# Fitting a nanobody to the helical face of a RelE/ParE toxin

A protein surface that mixes charged, polar and nonpolar groups poses a chemical problem: a binder must cover the greasy parts while replacing the hydrogen bonds that buried polar groups lose to water. The largely helical site considered here belongs to a type II toxin-antitoxin system RelE/ParE family toxin from an unclassified Erythrobacter. All structures and outcomes below came from computation, and none was measured.

Target sequence: MRLVVRPSVRRDLALIWTDTANRWGIDQADAYVAAINARFGGIADFPSSYPEYRSKRAAFRKAASGEHLIFYVVTADRVEVVRVLHNRMDVDEMLG

Starting nanobody: EVQLVESGGGLVQAGGSLRLSCVASGITSGLKFTAWYRQPPGNERDWVATIRGDLTSYADSVKGRFTVSRDNAKNTLYLQMNSLEPEDTATYYCWDWTHFIWGQGTLVTVSS

Residues are numbered sequentially along each chain, without an antibody numbering scheme. In the starting model, the binder's CDR2 loop lay by target Trp17 and Asp30, its framework covered the helix around Ala34, and CDR3 reached from Asn37 to Val5. Each step modified the best design so far, called the template.

## The edge of CDR2 and the aromatics of CDR3

Step 1 modified the binder through T56F, and its predicted affinity rose. Thr56 in CDR2 had only grazed target Asp27, and Phe56 made no steady contact, so the benefit was probably indirect. Binder Arg52 gained a salt bridge to target Asp30 and binder Arg45 settled against Gly41, while binder Ser57 lost its hydrogen bond to Asp27. This variant became the template.

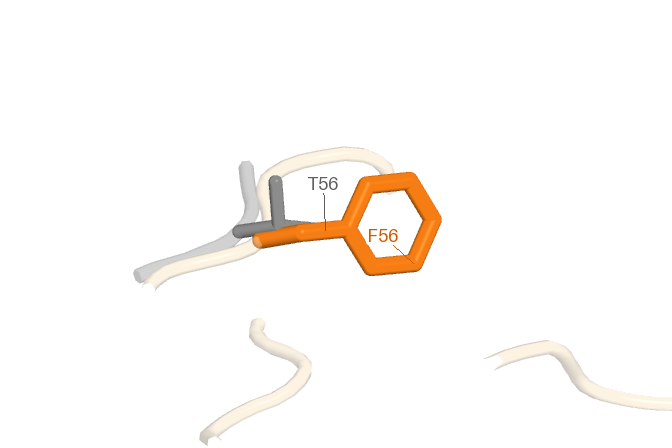
T56F, with the old side chain gray and the new one orange; target residues, blue in the close-ups, are too distant to appear here. These views use one predicted model apiece and draw its polar contacts as dashes; some don't hold up in repeat predictions, and the text doesn't count them.

In step 2, the F100I variant was predicted to bind far more weakly than the template. Phe100 in CDR3 had rested against target Val5, Arg10, Leu13 and Phe40, whereas the variant had no reliable binding pose. A short, branched isoleucine probably could not replace the broad ring.

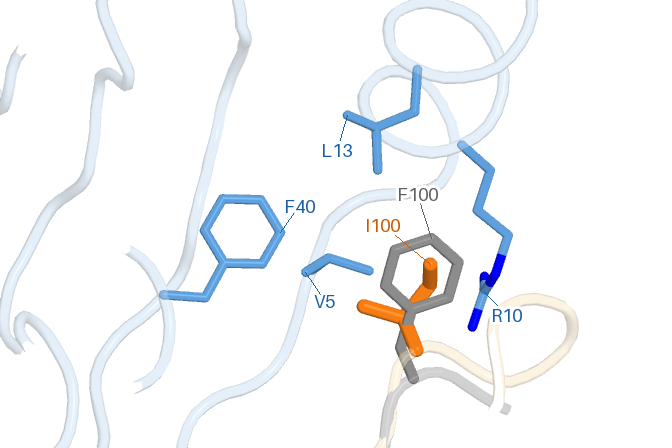
F100I beside target Val5, Arg10, Leu13 and Phe40.

With W97I in step 3, the modelled complex seemed much looser. Trp97 in CDR3 had lain against target Val33 and Asn37, and without it the binder could not be placed with confidence. The large indole may have covered the helix or supported the loop.

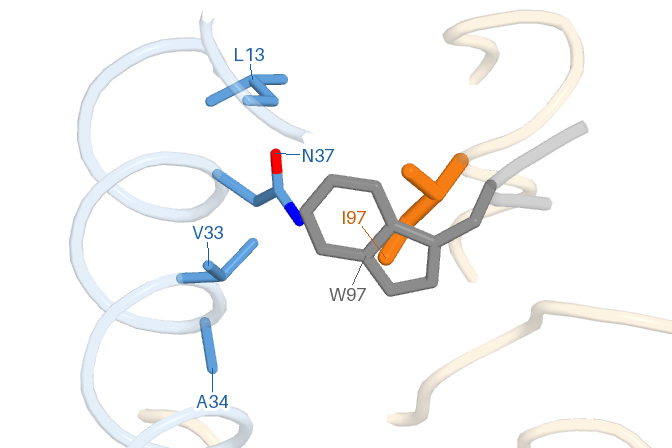
W97I near target Leu13, Val33, Ala34 and Asn37.

Step 4 introduced W95Y+T98V into CDR3, and computed affinity increased. Tyr95 retained the tryptophan's packing against target Asn37 and added a hydrogen bond, a pairing well suited to a phenol and an amide. Val98 kept the backbone hydrogen bond to target Arg10. Binder Tyr37 gave up its contacts with Asn37, and Trp97 left Val33. Both substitutions entered the template, although this step alone could not separate their effects.

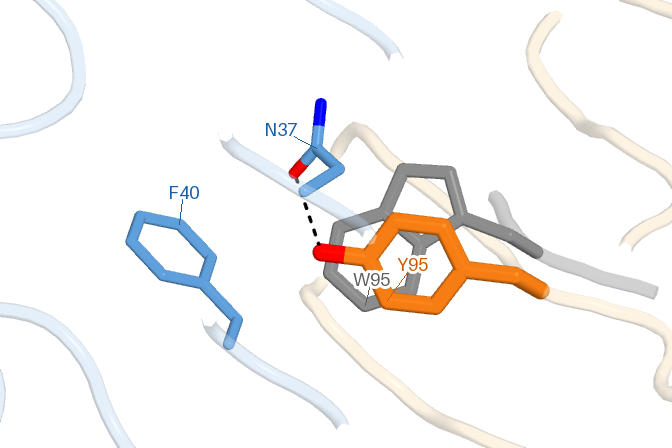
W95Y beside target Asn37 and Phe40.

In step 5, Y95W+F100I was expected to bind far more weakly than the new template. The substitutions removed the hydroxyl that bonded to target Asn37 and the ring that met Phe40 and its neighbors, and no dependable pose emerged. Step 2 suggested that Ile100 alone could have accounted for this.

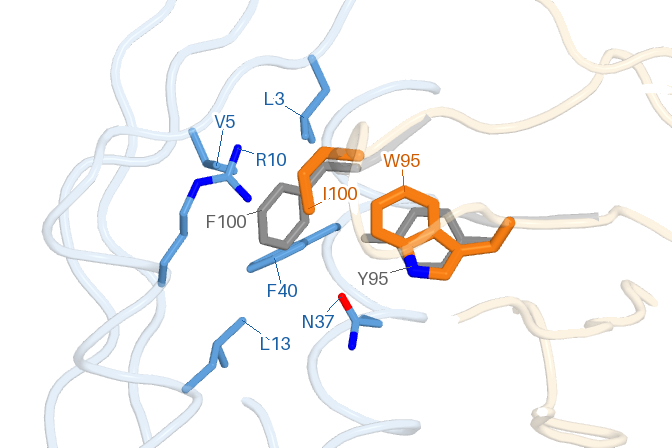
Y95W+F100I laid onto the earlier design's pose, near target Val5, Leu13, Asn37 and Phe40.

## Around target Arg10, Asn37 and Asp30

With F56T+H99R in step 6, the predicted complex appeared much less tightly bound. Neither residue at binder position 56 touched the target steadily. His99 in CDR3 had brushed target Arg10, Arg99 found no lasting partner, and binder Trp97 regained Val33. These contacts did not explain the loss, though undoing step 1 and placing a positive charge near Arg10 could each have contributed.

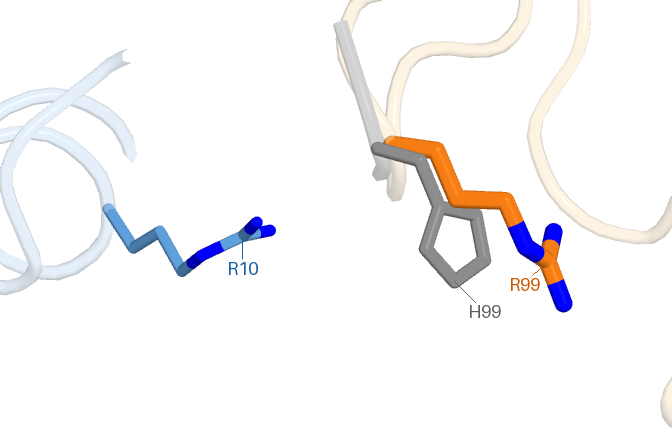
H99R near target Arg10.

Step 7 altered the binder through S57T+Y95W, and predicted affinity fell steeply. Ser57 in CDR2 had fitted against target Asp30 and hydrogen-bonded to it, as Tyr95 had with Asn37. The variant yielded no trustworthy pose, leaving the share of each substitution unclear.

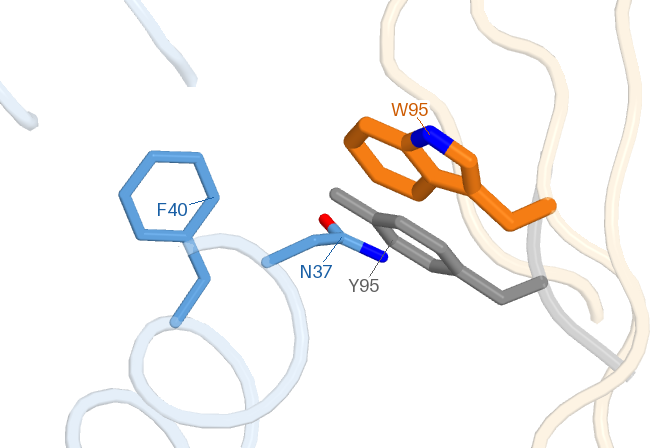
Y95W from step 7, with target Asn37 and Phe40.

In step 8, Y95W alone was computed to bind more weakly than the template. Trp95 packed against target Asn37 and Phe40, and binder Trp97 gained contact with Val33 and Asn37, but the hydrogen bond from position 95 disappeared. That bond apparently outweighed the extra packing. The larger loss in step 7 therefore suggested a cost from Thr57 as well.

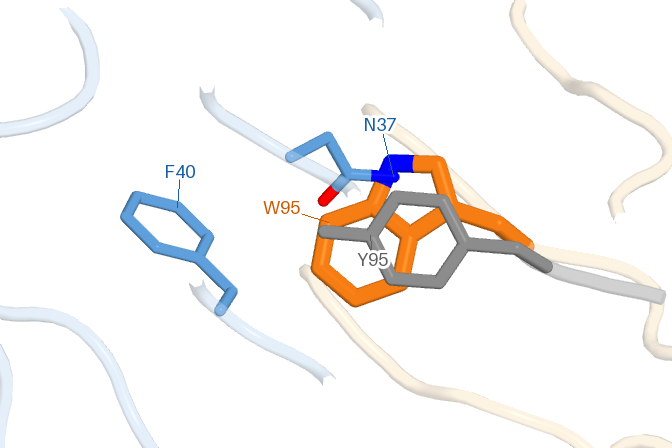
Y95W on its own, beside target Asn37 and Phe40.

With R52Y in step 9, the modelled association seemed far looser, and the binder's placement became uncertain. Arg52 in CDR2 had both lain against target Trp17 and formed a salt bridge with Asp30. Tyrosine offered a packing surface but no charge to complement the carboxylate.

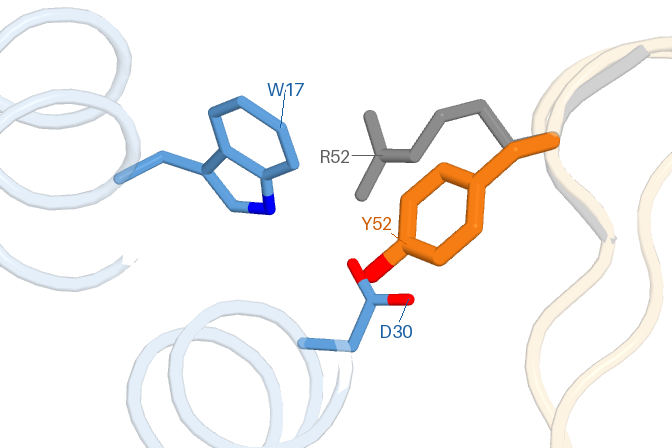
R52Y laid onto the earlier design's pose, with target Trp17 and Asp30.

Step 10 made the substitution S57L, and expected affinity dropped sharply. No convincing pose remained. Leucine lacked the hydroxyl with which serine had bonded to target Asp30, and probably pushed nonpolar bulk against the charge.

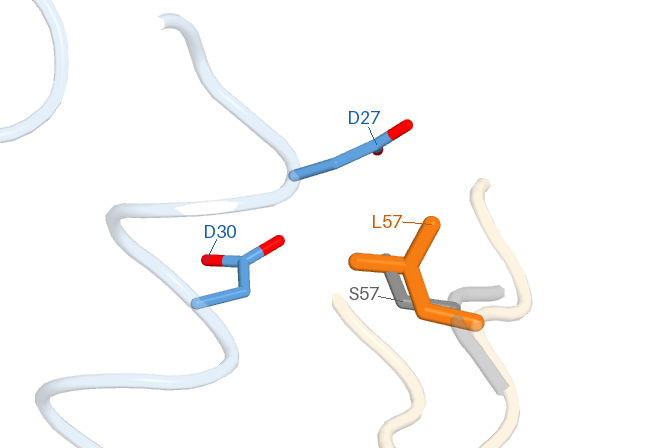
S57L beside target Asp27 and Asp30.

In step 11, the R52K+V98P variant was predicted to bind far less tightly than the template, again without a settled pose. Lysine kept the charge facing target Asp30 but lacked arginine's flat guanidinium group. Proline could have distorted the CDR3 backbone that bonded to target Arg10. Either might have been responsible.

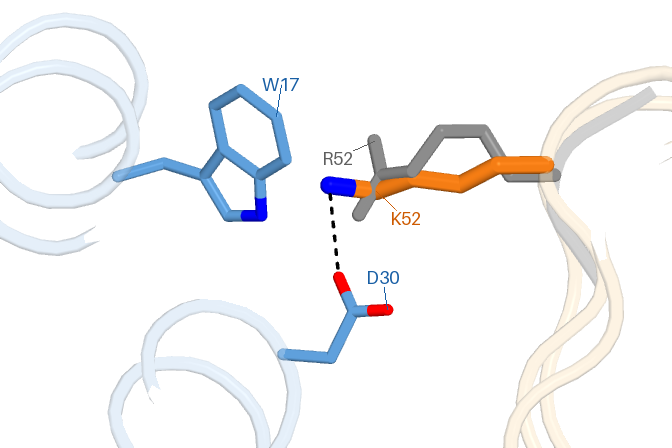
R52K near target Trp17 and Asp30.

With S57F in step 12, the computed complex looked much weaker and had no well-defined arrangement. As with leucine, a large nonpolar group had replaced the small hydrogen-bond donor beside target Asp30.

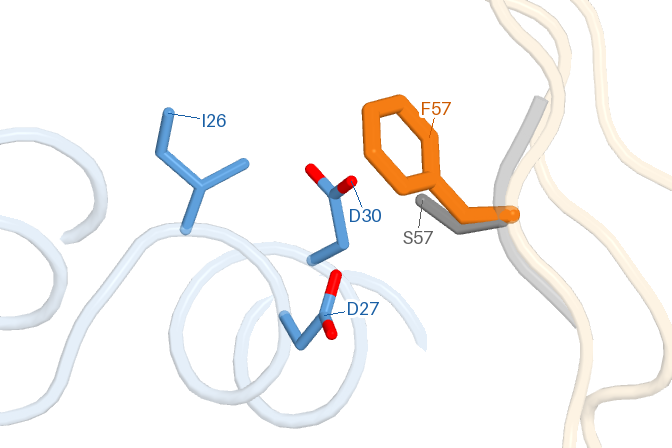
S57F laid onto the earlier design's pose, near target Ile26, Asp27 and Asp30.

Step 13 introduced S57E, and predicted affinity fell greatly, with no reliable pose. Glutamate exchanged serine's bond to target Asp30 for a likely repulsion from Asp30 and Asp27. Polarity alone thus seemed insufficient here. None of steps 5 to 13 changed the template.

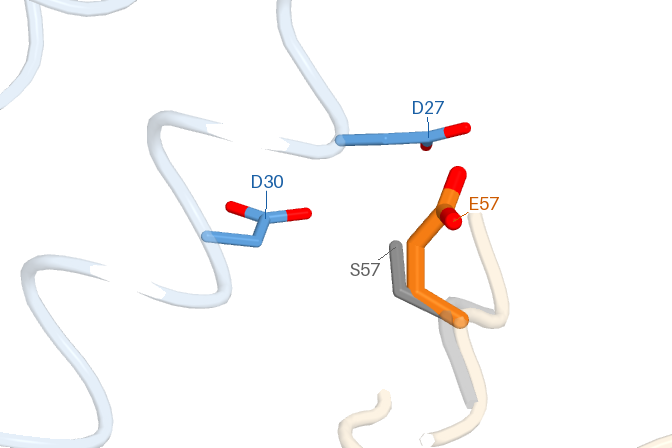
S57E facing target Asp27 and Asp30.

## The nonpolar patch and the flanking loops

In step 14, the F100L variant was expected to bind more weakly than the template and was set aside. Leu100 still met target Val5, Arg10 and Leu13 but no longer reached Phe40. The loss was milder than with isoleucine, perhaps because leucine branches at the same carbon as phenylalanine.

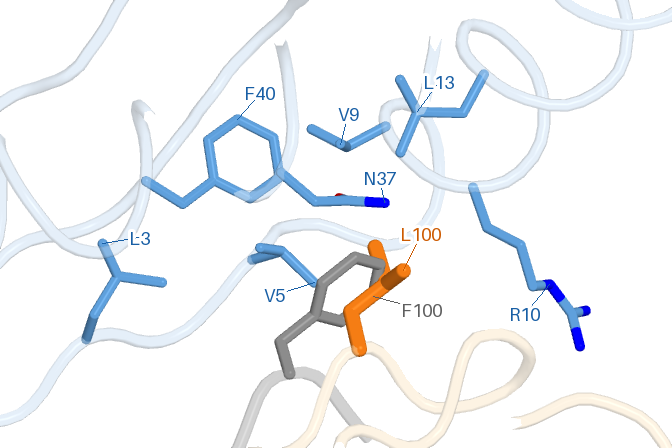
F100L among target residues including Val5, Arg10, Leu13 and Phe40.

With T50I+V98W in step 15, the modelled complex seemed far more tightly bound. Thr50 in CDR2 had made no steady contact, whereas Ile50 packed against target Asp30, perhaps shielding the salt bridge to binder Arg52. Trp98 preserved the backbone hydrogen bond to target Arg10, with no new steady side-chain contact. Neither substitution was tested alone, and both passed into the template.

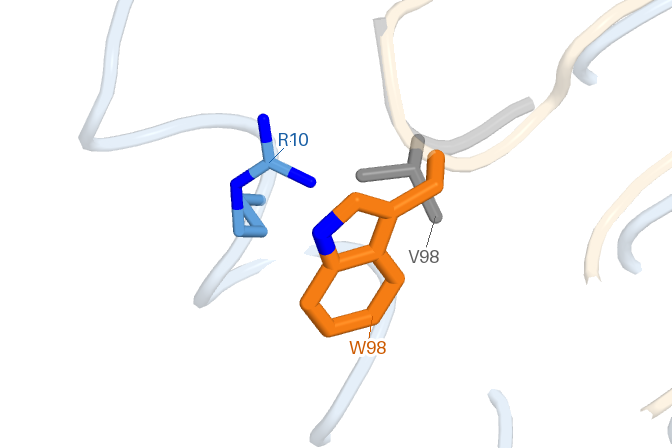
V98W beside target Arg10.

Step 16 modified this template through F100M, and computed affinity fell markedly. Met100 kept target Val5 and Leu13 and picked up Val9, but lost Phe40. Like leucine, the flexible methionine seemed unable to reproduce the contact between aromatic rings, and it was not retained.

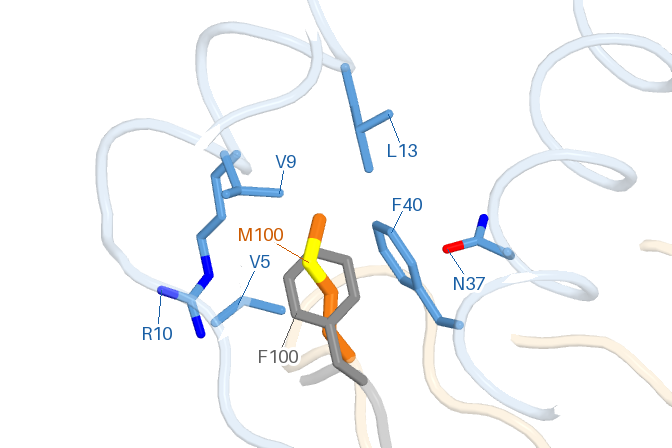
F100M among target residues including Val5, Val9, Leu13 and Phe40.

In step 17, the S57T+Y95W variant was predicted to bind far more weakly than the template, although this time it held a pose. Ser57 had by now only grazed target Asp30, and Thr57 touched Asp27 and Asp30 just as lightly. Trp95 packed against target Asn37 and Phe40 without tyrosine's hydrogen bond, which probably explained part of the loss. The template stayed unchanged.

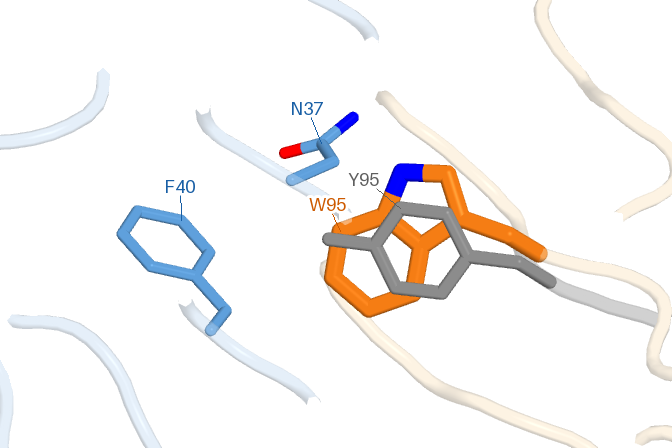
Y95W from step 17, with target Asn37 and Phe40.

## The assembled interface

The best design was that of step 15, which differed from the start by T50I+T56F+W95Y+T98W. It had a confidently modelled interface and was predicted to bind far better than the starting nanobody.

Final nanobody: EVQLVESGGGLVQAGGSLRLSCVASGITSGLKFTAWYRQPPGNERDWVAIIRGDLFSYADSVKGRFTVSRDNAKNTLYLQMNSLEPEDTATYYCYDWWHFIWGQGTLVTVSS

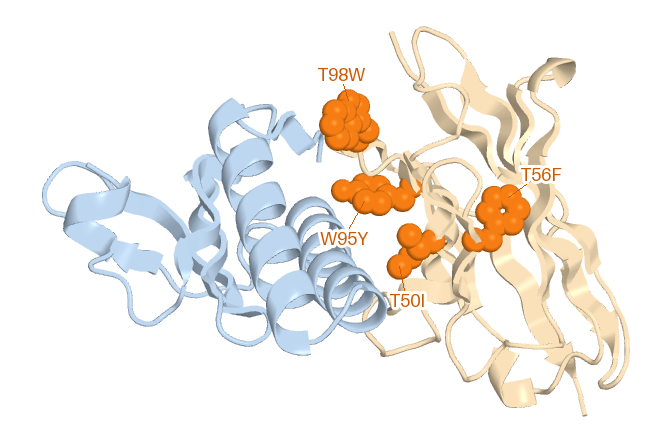
The final complex, with the target pale blue, the binder pale orange and side chains that differ from the start as orange spheres.

The predictions favored an aromatic ring at binder position 100, where phenylalanine spanned target Val5, Leu13 and Phe40, and a tyrosine at 95 to pack against and hydrogen-bond with target Asn37. Near target Asp30, they favored arginine at binder position 52 for the salt bridge and a small serine at 57. Ile50 and Trp98 were favored as a pair, and Phe56 and Trp97 appeared worth keeping despite having no steady target contact in the final model.

The framework completed the interface, though it was never varied. Binder Tyr37, Trp47 and Trp102 covered target Ala31, Ala34, Ala38 and Gly41, while binder Glu44 and Arg45 paired with target Arg39 and Asp45, respectively.

The predictions disfavored nonaromatic replacements at binder position 100, isoleucine at 97, tryptophan at 95, tyrosine at 52, and bulky or acidic side chains at 57. Lys52, Thr57, Pro98 and Arg99 also called for caution, but each was tested only alongside another substitution.